Edits to a minibinder against an Hsp20/alpha crystallin family protein

The target was an Hsp20/alpha crystallin family protein from unclassified Halobacteriales.

Target sequence: MTDGGAEAVDVHEYDDEIRVVADVPGTSRDRIDVRCDGRAVAIRADRDGPPFVARVDLPAYVDDGSGELQFNNGVLEVTFDRDTDPANIGFH

Starting binder sequence: PPPPYIHGLKINYNVKKGSPDVETAKREAESIKRKYEAEGYEVTVEVREDDDNVYVTATVRPPPN

Modelled complex:
Amino acid sequence: MTDGGAEAVDVHEYDDEIRVVADVPGTSRDRIDVRCDGRAVAIRADRDGPPFVARVDLPAYVDDGSGELQFNNGVLEVTFDRDTDPANIGFH
Amino acid sequence: PPPPYIHGLKINYNVKKGSPDVETAKREAESIKRKYEAEGYEVTVEVREDDDNVYVTATVRPPPN
């Protein structure tokens, strides 16, 4: 339910970051679009044939301005800083 | 809020110095720049290198206002 479609996406949680990993062969970084709203990540990549489309709910809130994208050997990795902003963790 | 947009994203290339992938990385970073600037984002492309590798980074940020 949380994988957001036919493609597999792995989420790794660390103390200070969350890392999203997906196998997206047959594309390039300039055809990959990653967006984050602080609690979910949407990935779209154009390629020959059907596009890769996935949406993943994150196990923790992140700073959605902190994304860093790597793409090597058909493997997409996107990292985000975990957000300790009181508004995002419910202090209010 | 409604549809998500890019609040900040660094798109990184790490390629072997002297390989044709260097020119590919630079060309792709400029393609990224044109794509997101057409959507209204500010994009900066930076190139750095060490002894073995060239690092190309396209940084996408929202417009000033």

Nothing was measured, and all structures and outcomes below are computed predictions.

The first candidate carried threonine in place of Pro4 and arginine in place of His7, and modelling ranked it above the starting design. Both positions lay in the binder's N-terminal loop. His7 had hydrogen-bonded to target Asp64, whereas the longer, positively charged arginine formed a salt bridge with it. Pro4 had rested against target Arg35, and Thr4 made a backbone hydrogen bond to that residue. Binder Pro3 also gained contact with target Cys36, Asp37 and Ala40. Neither edit could be credited alone, and both were kept in what became the current lead.

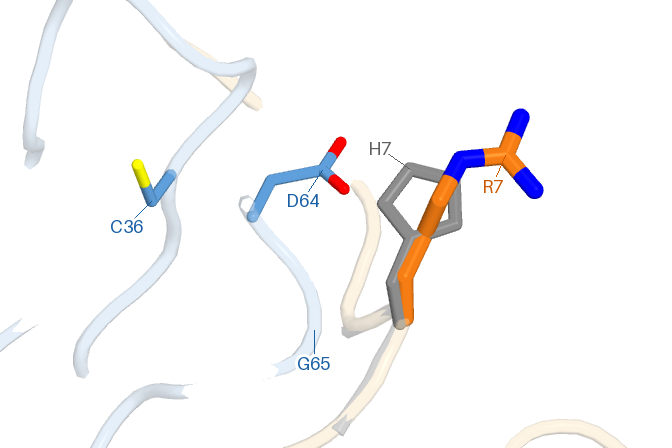
Arginine in place of His7 near target Cys36, Asp64 and Gly65, with the old side chain gray, the new one orange and target residues blue. Throughout, dashed lines are the polar contacts of just the one model drawn; a bond that most other predictions lack is treated as absent in the text.

Introduced into the current lead, threonine in place of Arg7 and glutamate in place of Tyr36 severely impaired predicted binding. No reliable pose emerged. Threonine could not supply the salt bridge to target Asp64, and glutamate put a negative charge on the binder's helix where tyrosine had hydrogen-bonded to target Asp33. Either change could have been responsible.

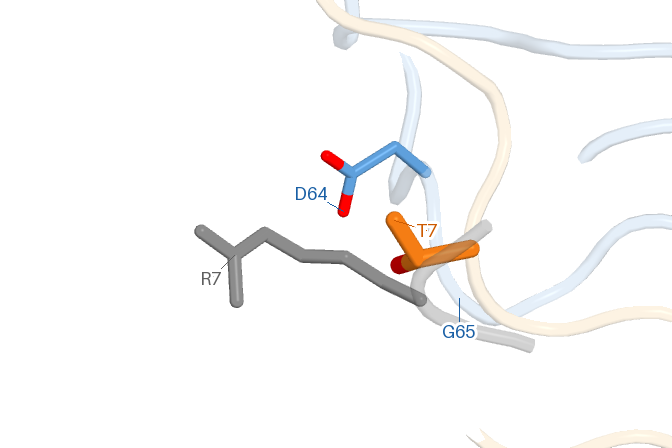
Threonine in place of Arg7, overlaid on the earlier pose, with target Asp64 and Gly65.

With tyrosine in place of Arg7 as the only edit, predicted binding strength seemed far lower than for the current lead. The model could not place this binder with confidence. Tyrosine offers bulk and a hydroxyl but no positive charge, which suggested that the pairing with target Asp64 mattered at this loop position.

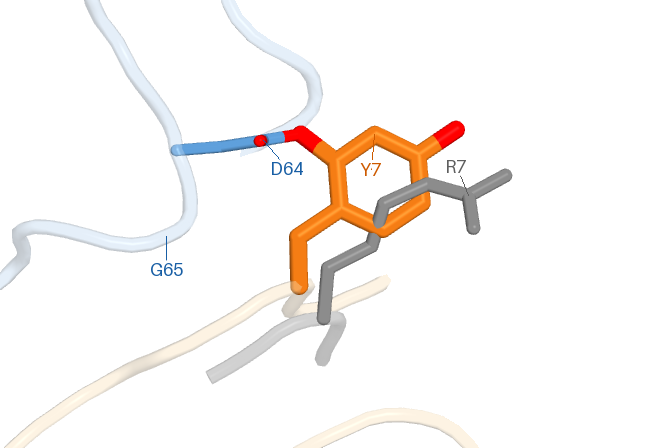
Tyrosine in place of Arg7, with target Asp64 and Gly65.

As a result of leucine in place of Asn12, predicted affinity increased. This residue lay in the binder's first strand, which paired with the target strand running from Gly67 to Gln70. Leucine preserved the backbone hydrogen bonds to target Arg29 and Leu69 and the contact with Gln70, and added packing against Glu68. It probably helped by covering the aliphatic parts of Glu68 and Gln70, and it also suits a strand better than asparagine does. Although binder Ile32 lost contact with target Arg29, this candidate became the current lead.

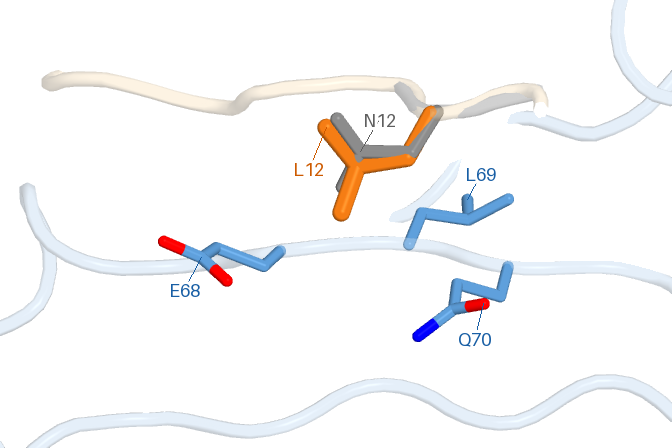
Leucine in place of Asn12, with target Glu68, Leu69 and Gln70.

Modelling of methionine in place of Ile6 together with alanine in place of Leu9 put the next candidate far below the current lead. Its binding mode was uncertain. In the lead, Ile6 in the loop lay against target Arg35, and Leu9 in the first strand covered target Gly67. Alanine may have left that surface exposed, and flexible methionine may have fitted less snugly than isoleucine, but the two effects were not separated.

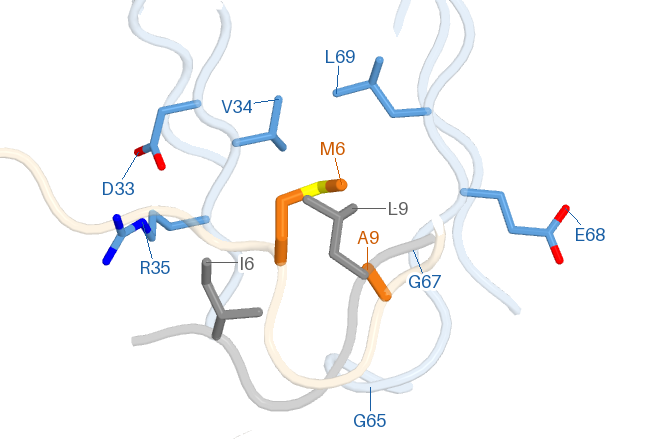
Methionine in place of Ile6 and alanine in place of Leu9, overlaid on the earlier pose, with target residues including Arg35 and Gly67.

Swapping in tryptophan in place of Pro3 and asparagine in place of Leu12 greatly weakened modelled binding. Tryptophan touched the same target residues as proline (Arg35 to Asp37 and Ala40 to Ala42), but the pose shifted. Asn12 now hydrogen-bonded to target Phe71, Asn72 and Asn73 instead of pairing with Leu69. Binder Thr4 exchanged its bond to target Arg35 for bonds to Cys36 and Asp64, and binder Arg7 lost its salt bridge. Asparagine had been compatible with the original pose earlier, so the bulky tryptophan was the likelier cause of the shift, though it was not tested alone.

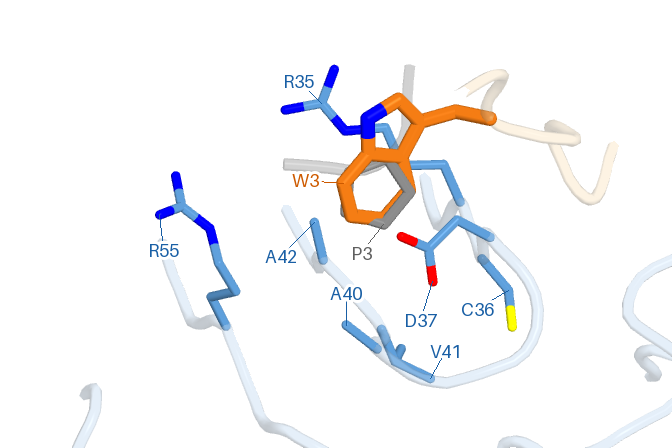
Tryptophan in place of Pro3, with target residues including Arg35, Cys36, Asp37 and Ala40.

Computed binding strength for the candidate with tyrosine in place of Glu28 appeared far below that of the current lead. Glu28, on the binder's helix, had sat close to the like charge of target Asp30, so a neutral residue might have been expected to help. Instead the binder adopted a different pose, with Tyr28 against target Glu7 and Pro50. Removing an apparent repulsion was not enough, perhaps because the ring fitted poorly at the original site.

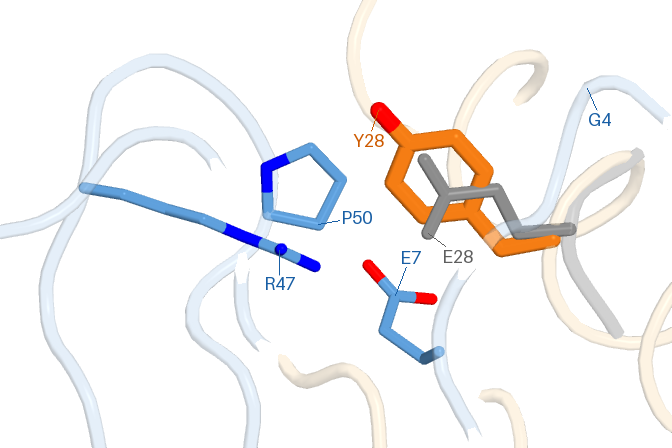
Tyrosine in place of Glu28, with the earlier binder overlaid on the new pose, near target Gly4, Glu7, Arg47 and Pro50.

With valine in place of Tyr41, predicted affinity fell sharply. Tyr41, in a loop after the binder's helix, had only grazed target Arg35, yet the candidate had no dependable pose. So marginal a contact did not explain the loss, and the ring may instead have supported the binder's own structure.

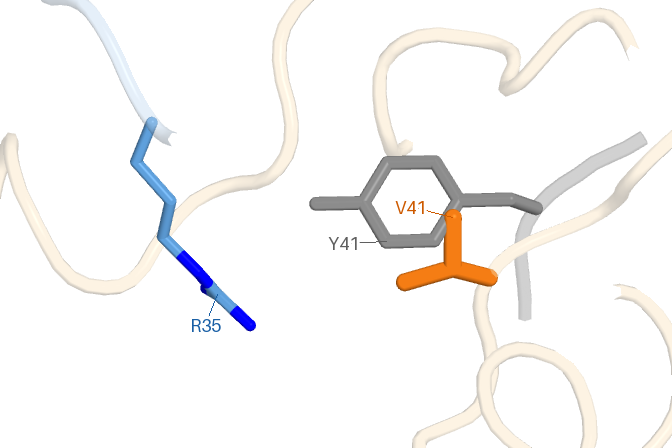
Valine in place of Tyr41, with target Arg35.

Evaluation of phenylalanine in place of Tyr41 gave a prediction below the current lead. The faint contact with target Arg35 persisted, and binder Ile32 regained contact with target Arg29, so the interface offered no clear explanation. The drop was smaller than with valine, suggesting that the ring did much of the work and the hydroxyl added something further.

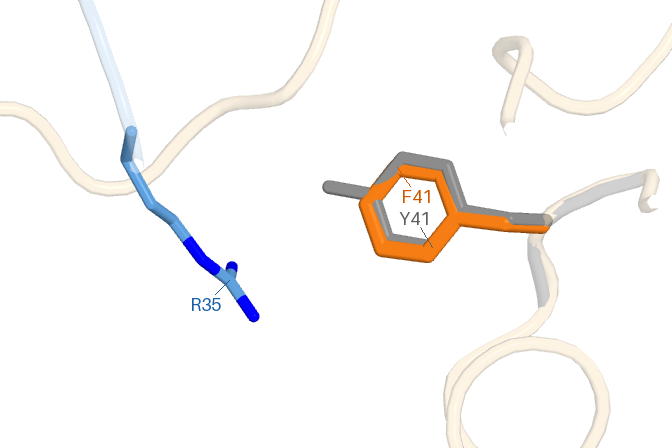
Phenylalanine in place of Tyr41, with target Arg35.

When brought into the current lead, serine in place of Lys35 was predicted to impair binding badly. The model settled on no convincing arrangement. Lysine had reached from the binder's helix to hydrogen-bond with the backbone of target Asp30 and Ile32. Serine was presumably too short to span that gap, and it lacked a charge to complement this acidic region.

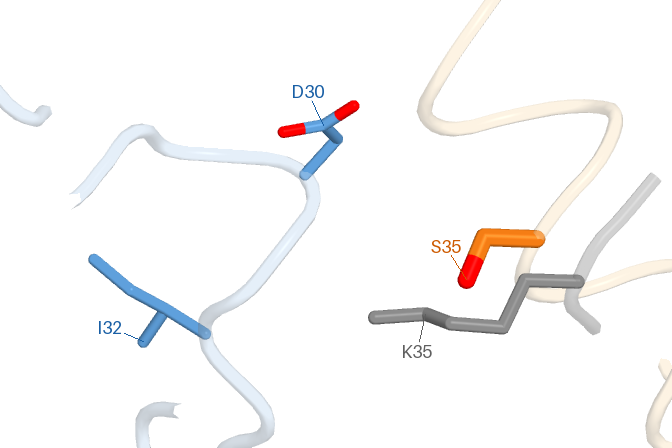
Serine in place of Lys35, with target Asp30 and Ile32.

For asparagine in place of Leu9, modelled binding seemed much weaker than for the current lead. No trustworthy pose was found. Because target Gly67 has no side chain, it leaves a flat patch that leucine could cover from the binder's strand and a polar amide would suit poorly. This single edit, consistent with the earlier alanine candidate, pointed to a need for a sizeable hydrophobic residue here.

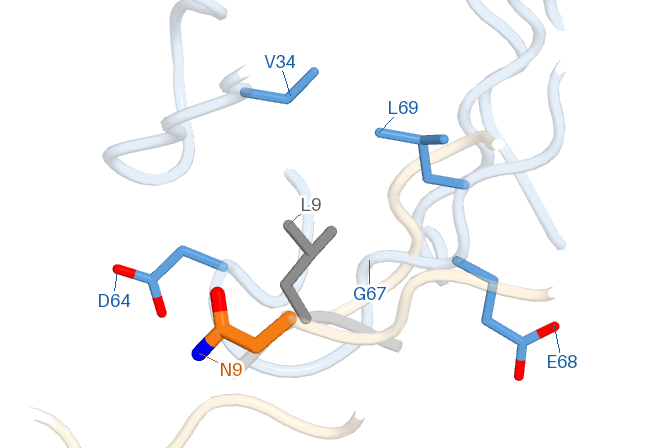
Asparagine in place of Leu9, overlaid on the earlier pose, with target residues including Val34, Gly67 and Leu69.

Following the introduction of glutamate in place of Pro3, computed affinity decreased steeply. The binder's position could not be established. Proline had nestled against the target patch that included Cys36, Ala40, Val41 and Ala42. Glutamate would bring a charge to this largely nonpolar surface, close to target Asp37, and would loosen the binder's loop. Together with the tryptophan candidate, this suggested a preference for a compact, rigid residue.

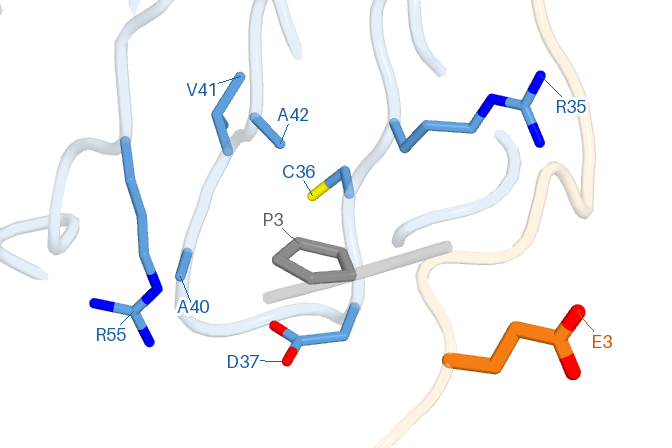
Glutamate in place of Pro3, overlaid on the earlier pose, with target residues including Cys36, Asp37, Ala40 and Ala42.

Modelling of asparagine in place of Tyr13 ranked it above the current lead. Tyrosine, in the binder's first strand, had simply leaned on target Arg29, while asparagine kept that contact and added a hydrogen bond. Binder Glu28 also gained packing and a salt bridge with Arg29, plus a hydrogen bond to its backbone. The smaller side chain may have made room for arginine and glutamate to meet. This candidate became the current lead.

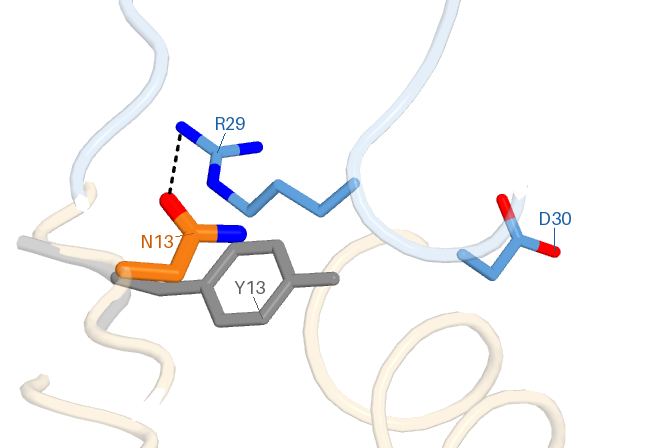
Asparagine in place of Tyr13, with target Arg29 and Asp30.

Added to that lead, glutamine in place of Lys10 and methionine in place of Leu12 greatly reduced predicted binding. The pose was left unresolved. Both original strand residues had packed against target Glu68, and the backbone of Lys10 had paired with target Gly67 and Leu69. Glutamine removed a positive charge beside Glu68 and methionine was more flexible than leucine, but the share of each was unknown.

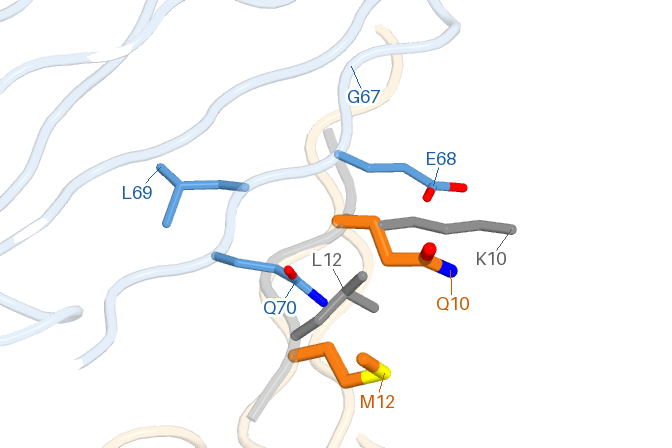
Glutamine in place of Lys10 and methionine in place of Leu12, overlaid on the earlier pose, with target Gly67 to Gln70.

With methionine in place of Lys10 and arginine in place of Glu28, expected binding strength was far lower than for the current lead. The model gave no credible placement. Arginine might have complemented target Asp30, but it would have turned the salt bridge with target Arg29 into a meeting of like charges. Methionine also removed the charge beside target Glu68, so neither edit could be singled out.

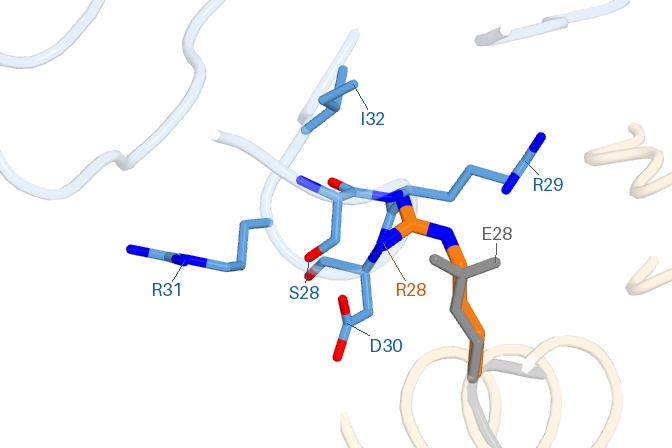
Arginine in place of Glu28, overlaid on the earlier pose, with target residues including Arg29 and Asp30.

As a result of histidine in place of Tyr5 and aspartate in place of Glu28, predicted affinity decreased. Position 5, in the binder's loop, only brushed target Arg35 and Cys36 before and after. Aspartate kept the negative charge but lost every contact with target Arg29 and scarcely reached Asp30. Its shorter side chain was the likelier cause, although histidine may have contributed.

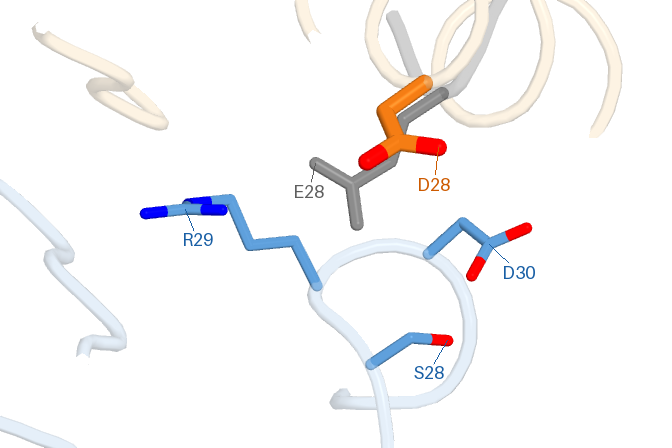
Aspartate in place of Glu28, with target Ser28, Arg29 and Asp30.

Assessment of phenylalanine in place of Arg7 with glutamate in place of Lys10 put predicted binding far below the current lead. No firm pose was obtained. Arg7 had lain against target Asp64 and Gly65, and phenylalanine could not maintain its salt bridge with Asp64, while Glu10 would have faced the like charge of target Glu68. Either could have accounted for the loss.

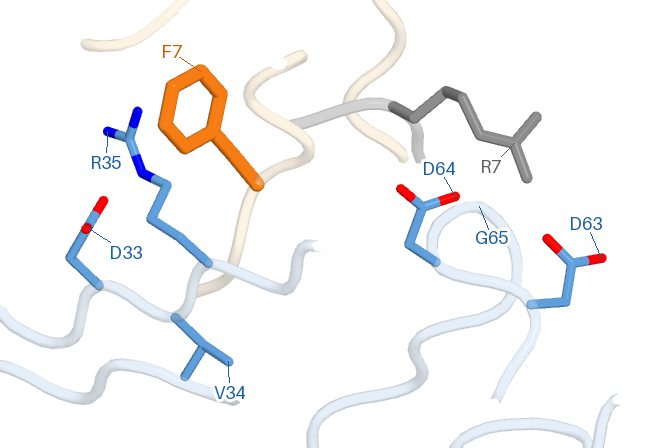
Phenylalanine in place of Arg7, overlaid on the earlier pose, with target residues including Asp63, Asp64 and Gly65.

The best design overall carried threonine in place of Pro4, arginine in place of His7, leucine in place of Asn12 and asparagine in place of Tyr13. It ranked far above the starting design, and its interface was predicted with confidence.

Final binder sequence: PPPTYIRGLKILNNVKKGSPDVETAKREAESIKRKYEAEGYEVTVEVREDDDNVYVTATVRPPPN

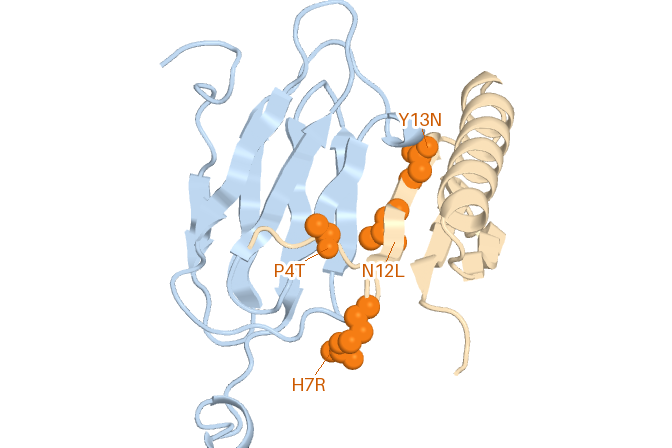
The whole final complex, with the target pale blue, the binder pale orange and side chains that differ from the start as orange spheres.

The predictions favored a binder whose strand paired with target Gly67 to Gln70, with hydrophobic Leu9 over Gly67, Ile11 against Arg29 and Leu69, and Leu12 across Glu68 and Gln70. Lysine at binder position 10 suited target Glu68, although it was never changed alone. In the binder's loop, the predictions favored compact Pro3 on the patch around target Cys36 and Ala40, Thr4 and Ile6 beside target Arg35, and positively charged Arg7 at target Asp64. Target Arg29 was best served by small, polar Asn13 and the long acidic side chain of Glu28. The binder's helix also supplied Lys35 to the backbone of target Asp30 and Ile32, Tyr36 to target Asp33 and Glu39 to target Arg35.

The predictions disfavored removing the charge at binder position 7, making position 9 small or polar, putting bulk or negative charge at position 3, and shortening Lys35. They also argued against replacing Glu28, despite its proximity to target Asp30, or Tyr41, despite its slight contact with the target.